# Varying a nanobody against archaeal transcription factor IIB

Our target was a sequence from transcription initiation factor IIB (tfb) of the archaeon Methanocaldococcus jannaschii.

Target sequence: SVDYNEPIIIKENGEIKVVKIGELIDKIIENSENIRREGILEIAKCKGIEVIAFNSNYKFKFMPVSEVSRHPVSEMFEIVVEGNKKVRVTRSHSVFTIRDNEVVPIRVDELKVGDILVLAKELPNIEEDIEIDKKFSKILGYIIAEGYYDDKKIVLSYDYNEKEFINETIDYFKSLNSDITIYSKDLNIQIEVKNKKIINLLKKLRVKNKRIPSIIFKSPYEIKKSFIDGIFNGKDAKVFVSKELAEDVIFLLLQIKENATINKKSINDIEVYEVRRITNIYTNRKLEKLINSDFIFLKIKEINKVEPTSGYAYDLTVPNAENFVAGFGGFVLHN

Starting nanobody: QVQLVESGGGMVQPGGSLRLSCAASGFTFDNYGMSWVRRAPGKGPEWVSAIDRSGGKTYYADSVKGRFTISRDNAKNTLYLQMNSLKPEDTALYYCARSGHEWGYGMQGMDVWGQGTQVTVSS

Predicted complex (target, then binder):
């Protein structure tokens, strides 16, 4: 079972989003008419939710969840792998390793530093016909990462040397008949944009939540790529103060066949997360099934005993797959 | 050395007021936008308010808009947050932060942080 705060990408009512597994499962159990109990385990049936799981071809797909469960727990184990990806799981829970060229479950209490774990190399790229173009997608990423908006205006700031992106922003909003005011001082440019239609769209997309909108997770590759480029402002790394946004960004990177390393820093008890994009990803394996898989194989760096976030641990049942993807960096968890 | 030091925190009843101060040193204060960020127990950081380098433009999170007022005195190298109509939900450690941009908004571009001052709103 998995800790409350662990991120999981789900599909629900046609929307794709990253949620905390504990928040999701607690809501389902609390709203259920029939809770089945097996010892300390509370179990509820689940409909209309899909998670990512691998199939017999070692490929990830969205697959239906049939049941959710939770149970009281007094300890969790935090597993940290290469690239500082991490997940919190119970002692008895199984993750996946590789033995004799087979992907097999292994219990957390059997793990040692240096052991190999199976993580996601890439995730399913669901592409719907979306009314968002590449230019808006890039600007939307920048708004979420750096921008401000309210009922009246959008405000974006740039270094003066970002001339191409500044011009792209101005040209885009001019094409929409926006009221644009440009302020410059020294080496900095601020662009204020007044456009009621765009502001209403940002509200619909819930941009103030500082999360990746579902429409981006469902968009074509080129739209996802442009959105990511906006988040990173054309750079290879970005520092996030929001862990939730960093988690969203990791899952989106996996959808565009990129990956990341994470560097956590603490500044006056504020945790920040530097996410560095990695585009040169390969599997160091000889068997063709493993080479062509959606898996990356990473060594365990740390195993630490930690306190559970909620006093509960959480799990999902995915029929016929018996696995799902969760955690900061995309861990494959046995169910 | 670049430094931000917050003060003015304390315990106050719901509906009360507090004024936070942030003393800046080691850099040219009026070249930078500034922000207040808070962290409630068990939660992640939440951006509260920002002000540009001149004090002419201010920005607020929806949760504090109308109740909090950010200001600055560039002659004294000091940032302020006037907090009125305080609620238990405002209980947090409040940080002063310098923006990497001169315009002073958003949580993601902050490069210098203070140590924080505790605000507790309870009966």
């Amino acid at each position: 079972s998995v800790d409350y705060n662990e991120p999981i990408i789900i599909k629900e009512n046609g929307e794709i989003k990253v949620v905390k597994i504990g928040e999701l499962i607690d809501k389902i159990i609390e709203n259920s008419e029939n809770i089945r109990r097996e010892g300390i385990l509370e179990i509820a049936k689940c409909k209309g939710i899909e998670v990512i799981a691998f199939n017999s071809n070692y490929k990830f797909k969205f697959m239906p969840v049939s049941e959710v469960s939770r149970h009281p727990v007094s300890e969790m184990f935090e597993i940290v792998v290469e690239g500082n990806k991490k997940v919190r799981v119970t002692r008895s829970h199984s993750v996946f390793t590789i033995r004799d060229n087979e992907v097999v479950p292994i219990r957390v209490d059997e793990l040692k530093v240096g052991d190999i774990l199976v993580l996601a190399k890439e995730l399913p790229n669901i592409e719907e016909d979306i009314e968002i173009d590449k230019k808006f997608s890039k600007i939307l990423g920048y708004i979420i990462a750096e921008g401000y908006y309210d009922d009246k205006k959008i405000v974006l700031s740039y270094d003066y040397n970002e001339k191409e992106f500044i011009n792209e922003t101005i040209d885009y909003f001019k094409s929409l008949n926006s009221d644009i005011t440009i302020y410059s001082k020294d080496l900095n440019i601020q662009i204020e944009v007044k456009n009621k239609k765009i502001i209403n769209l940002l509200k619909k997309l819930r941009v103030k939540n500082k999360r990746i909108p579902s429409i981006i997770f469902k968009s074509p590759y080129e739209i996802k790529k442009s959105f990511i480029d906006g988040i990173f402002n054309g750079k290879d790394a970005k520092v996030f103060v929001s862990k939730e946004l960093a988690e969203d960004v990791i899952f989106l990177l996996l959808q565009i066949k990129e990956n990341a390393t994470i560097n956590k820093k603490s500044i006056n008890d504020i945790e920040v997360y530097e996410v560095r994009r990695i585009t040169n990803i390969y599997t160091n394996r000889k068997l063709e099934k493993l080479i062509n898989s959606d898996f990356i194989f990473l060594k365990i760096k740390e195993i630490n005993k930690v306190e559970p976030t909620s006093g509960y641990a959480y799990d999902l049942t995915v029929p016929n797959a018996e696995n799902f993807v969760a955690g900061f960096g995309g861990f494959v968890l046995h169910n | 050395q670049v430094q931000l030091v917050e003060s003015g925190g304390g315990m106050v009843q719901p509906g009360g007021s507090l004024r936070l101060s942030c003393a800046a040193s080691g850099f040219t204060f009026d070249n930078y936008g500034m922000s207040w960020v808070r962290r409630a127990p068990g939660k992640g950081p939440e951006w509260v308010s920002a002000i540009d380098r001149s004090g002419g433009k201010t920005y607020y999170a929806d949760s504090v808009k109308g109740r909090f007022t950010i200001s600055r005195d560039n002659a004294k190298n000091t940032l302020y947050l006037q907090m009125n109509s305080l609620k238990p939900e405002d209980t947090a450690l409040y940080y002063c932060a310098r923006s990497g941009h001169e315009w002073g908004y958003g949580m993601q571009g902050m490069d210098v942080w203070g140590q924080g001052t505790q605000v507790t709103v309870s009966s």

The site spanned target strands carrying Y148, K185 and E192, a helix carrying E146, and a patch around V241 and I270. Numbering runs sequentially along each chain, not by an antibody scheme. Every structure and binding outcome here was computed, not measured.

## 1. Q108V

We began in CDR3 with Q108V, which was predicted to bind worse than the starting design, our first incumbent. The binder's glutamine had rested against target A145 and K238 and hydrogen-bonded to the backbone of V241. Valine's short side chain cannot make that bond, a possible cost, though the variant had no reliable pose to inspect.

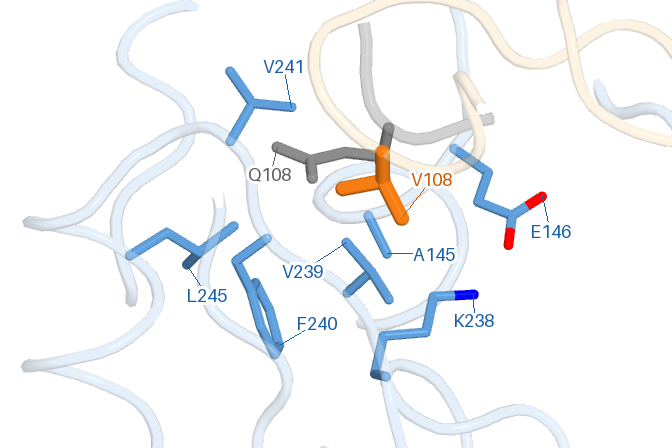
Q108V near target A145, K238 and V241, with the old side chain gray, the new one orange and target residues blue. Dashes in these pictures mark polar contacts in a single prediction; the text goes by what most predictions agree on, which may be fewer bonds.

## 2. Y59M+Q108V

With Y59M+Q108V, the nanobody was predicted to bind far worse than the start. In CDR2, Y59 had leaned on target Y148, and this variant could not be placed with confidence. Since Q108V alone did less harm, losing the aromatic ring probably added to the damage.

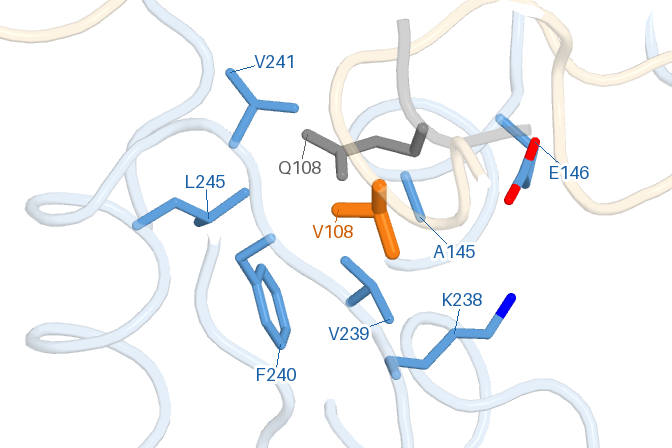
The Q108V change of this pair, near target A145, K238 and V241.

## 3. Y59L+Q108Y

Y59L+Q108Y was also predicted to bind far worse, so the start remained the incumbent. The pair removed both the ring against target Y148 and the amide that had reached V241. No dependable pose emerged, and the blame could not be divided between the changes.

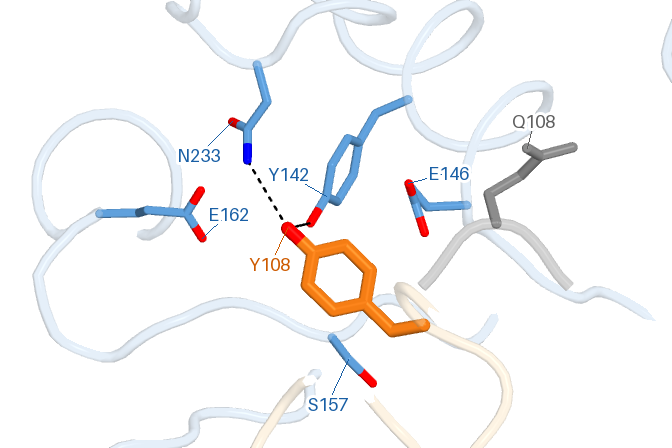
Q108Y near target Y142, E146 and E162, with the old binder laid onto the new pose.

## 4. R53F+Q108K

Next came R53F+Q108K, which was predicted to bind far better and became the incumbent. In CDR2, R53 had formed a salt bridge with target D186, but had also pressed its positive charge against K185. Phenylalanine gave up the bridge and kept the packing on K185 without the repulsion.

Meanwhile, the binder's K108 left the glutamine's partners to hydrogen-bond with target Y142 and lie against E146, in an acidic neighborhood suited to lysine. Both changes made chemical sense, but neither was tested alone.

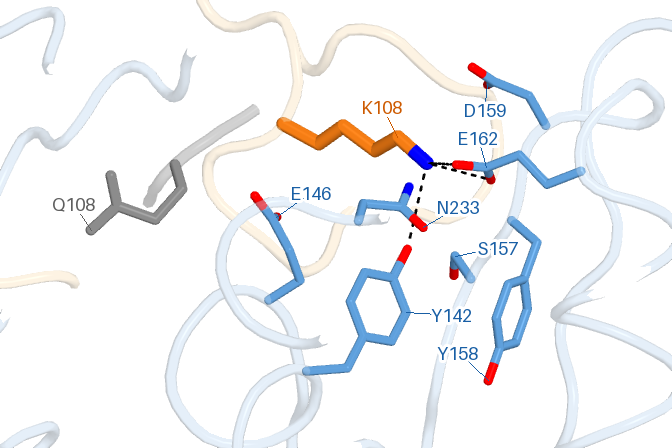
Q108K near target Y142, E146, D159 and E162, with the old binder laid onto the new pose.

## 5. M107N

M107N, in CDR3, left predicted binding about the same, and the incumbent kept its methionine. Both side chains lay against target V241, so this contact apparently tolerated a smaller, polar residue.

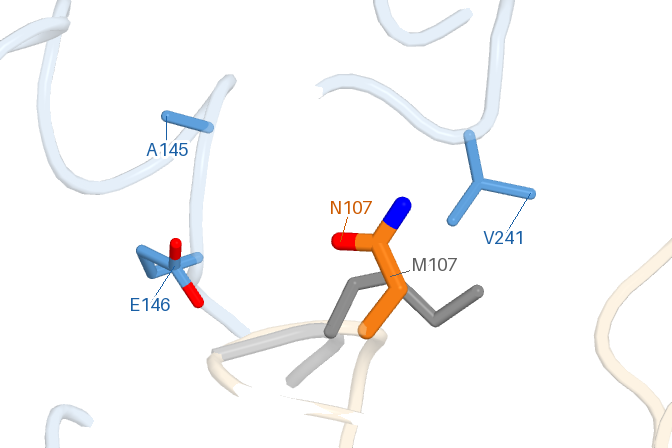
M107N beside target A145, E146 and V241.

## 6. E102W

The E102W variant was predicted to bind about as well as the incumbent and was not kept. This CDR3 glutamate had touched target K185 and L187, with hydrogen bonds to L187 and N188. Tryptophan covered K185, D186 and N188 and bonded to the K185 backbone. Perhaps the new packing just balanced the lost polar contacts.

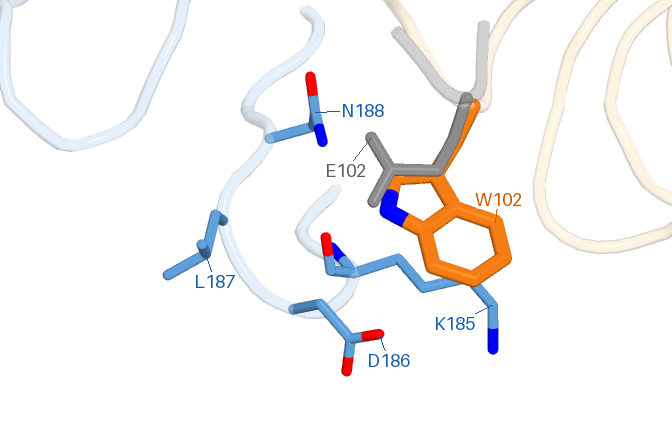
E102W beside target K185, D186, L187 and N188.

## 7. E102R

What about E102R? It was predicted to bind far worse and was dropped. With no trustworthy pose, we could only infer a reason: where glutamate had offered target K185 an opposite charge, arginine may have repelled it.

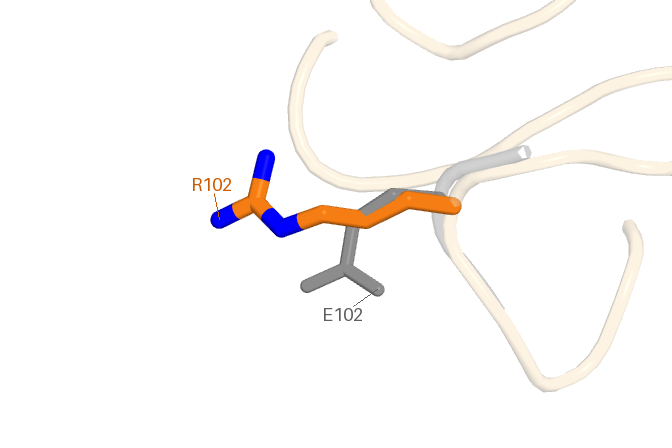
E102R, with the old binder laid onto the new pose and no target residue close enough to be drawn.

## 8. F53I

Back in CDR2, F53I was predicted to bind far worse, and phenylalanine stayed. Its ring had rested on target K185, whereas the isoleucine variant could not be reliably positioned. Being uncharged and hydrophobic was apparently not enough. A flat ring may fit along lysine's carbon chain better than a short, branched group.

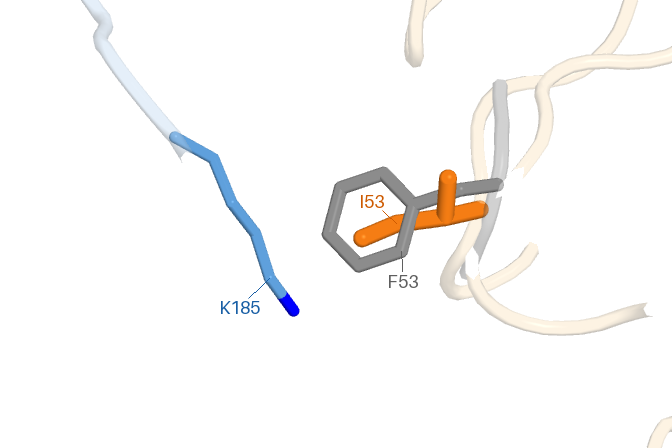
F53I beside target K185.

## 9. E102Y

E102Y was predicted to bind better, and it joined R53F+Q108K in the incumbent. Tyrosine gave up the glutamate's contacts with target L187 and packed on K185, D186 and N188, as tryptophan had. It also hydrogen-bonded to D186. That pairing of a ring with a hydroxyl able to donate to an acid may explain why it gained where tryptophan only held level.

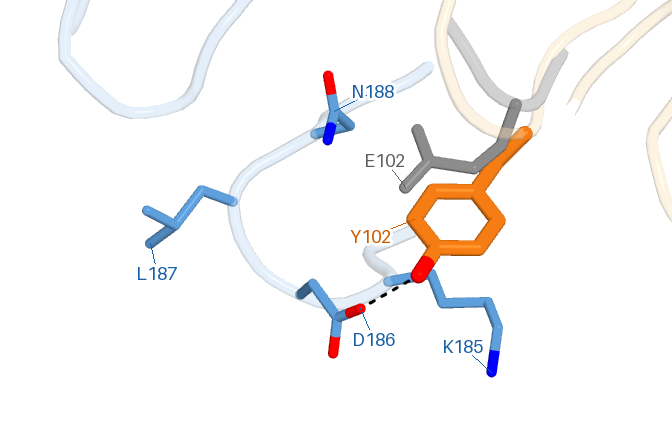
E102Y beside target K185, D186, L187 and N188.

## 10. K57S

With K57S, the design was predicted to bind far worse, so the incumbent stood. This CDR2 lysine had formed a salt bridge with target E192 while packing against Y183 and hydrogen-bonding to it. Serine made no lasting contact with the target, presumably lacking both the reach and the charge.

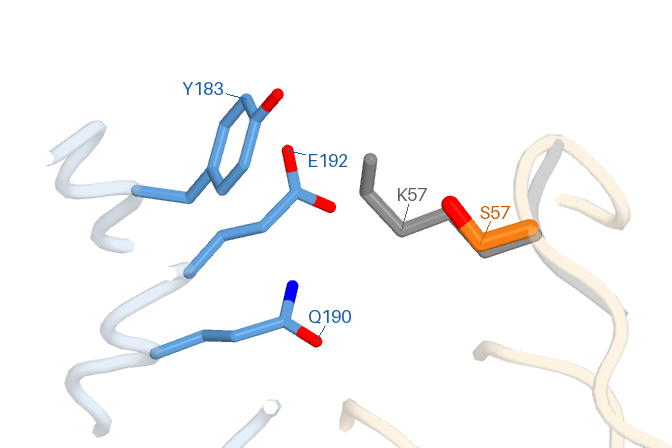
K57S near target Y183, Q190 and E192.

## 11. M107W

This step tried M107W, which was predicted to bind better and was carried forward. Tryptophan lay against target V241, as methionine had, and its backbone now hydrogen-bonded to target E146. Elsewhere, the binder's K108 lost a bond to the backbone of target S157. Any residue has a backbone, so the large ring may have helped partly by settling the loop differently.

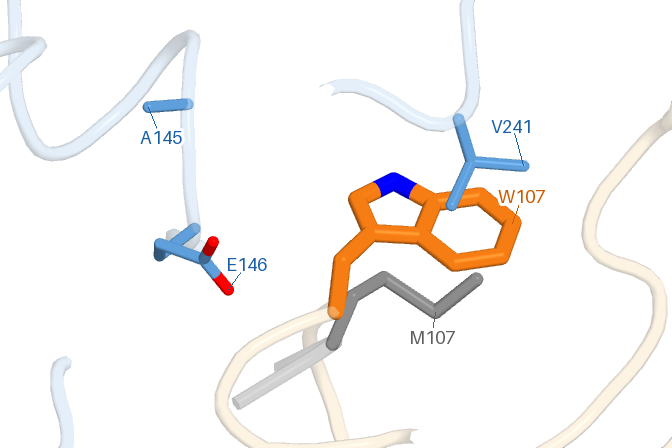
M107W beside target A145, E146 and V241.

## 12. Y59T+Y105W

The pair Y59T+Y105W was predicted to bind far worse and was set aside. The binder's T59 still touched target Y148, but lost the tyrosine's packing on V155 and hydrogen bond to Q190. In CDR3, W105 spread across more of the target and bonded to Q190, while giving up bonds to K210 and the G147 backbone.

Notice that broader contact did not rescue the design. The earlier steps made position 59 a suspect, but this one isolated neither change.

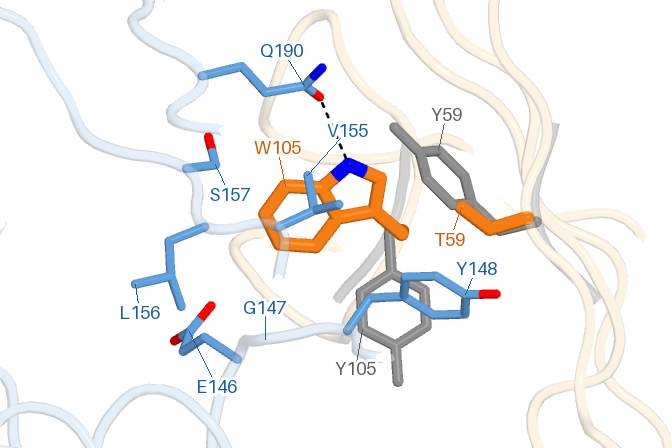
Y59T+Y105W near target G147, Y148, V155 and Q190.

## 13. W103M

W103M gave a design predicted to bind far worse, and the tryptophan was retained. From CDR3, its ring had contacted target S157, Y183 through K185, and N188 through Q190. Methionine reached only V155 and S157, and the binder's Y59 and Y102 lost their hydrogen bonds to target Q190 and D186, respectively. A thin, flexible chain probably could neither fill that space nor support the surrounding contacts.

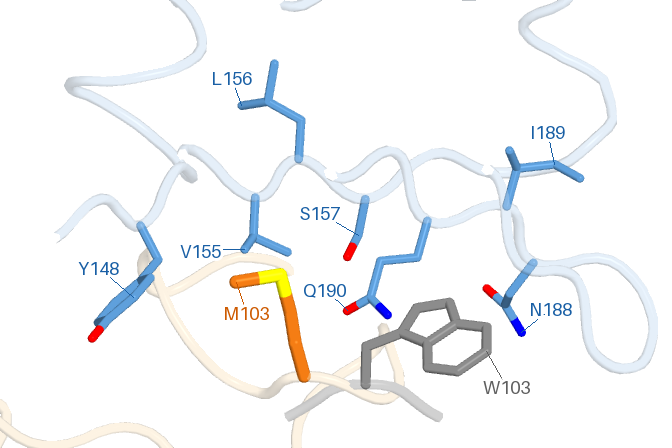
W103M near target V155, S157, N188 and Q190.

## 14. Y105Q

Y105Q made little difference to predicted binding, and the incumbent held. The binder's tyrosine had lain along target E146, G147 and Y148, bonding to K210 and the G147 backbone. Glutamine packed on Y148 and V155 and bonded to S157 and Q190. The binder's W107 and K108 lost their backbone bonds to target E146, while K108 gained salt bridges with E146 and D159. One polar network seemed to stand in for another.

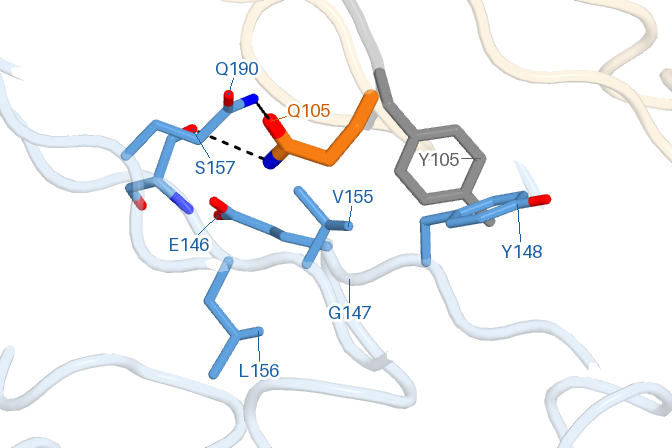
Y105Q near target Y148, V155, S157 and Q190.

## What this target wants from a binder

The best design overall carried R53F+E102Y+M107W+Q108K. It was predicted to bind far better than the start, with a confidently modelled interface.

Final sequence: QVQLVESGGGMVQPGGSLRLSCAASGFTFDNYGMSWVRRAPGKGPEWVSAIDFSGGKTYYADSVKGRFTISRDNAKNTLYLQMNSLKPEDTALYYCARSGHYWGYGWKGMDVWGQGTQVTVSS

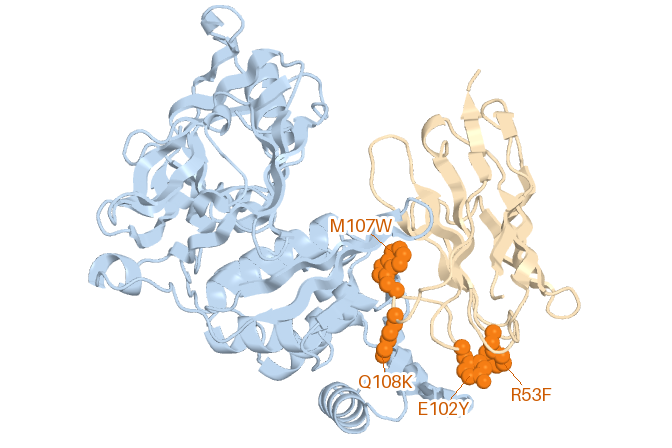
The whole final complex, with the target pale blue, the binder pale orange and side chains that differ from the start as orange spheres.

So what did the predictions favor? Around target K185, they favored aromatic binder residues: phenylalanine at 53, tyrosine at 102 to bond with D186, and a broad tryptophan at 103. Toward the target's acids they favored lysine, at 57 for E192 and probably at 108, which ended in a salt bridge with E162. They also preferred tryptophan at 107 against target V241 and, on evidence from paired changes only, tyrosine at 59 against Y148. Position 105 accepted tyrosine or glutamine, both able to hydrogen-bond.

The binder's framework contributed contacts too, though none was varied. P45, Y95 and W113 gathered around target I270, W47 met Y148, and D62 paired with K208.

The predictions argued against arginine at binder position 102, isoleucine at 53 and valine at 108, and against trading K57, W103 or probably Y59 for smaller side chains.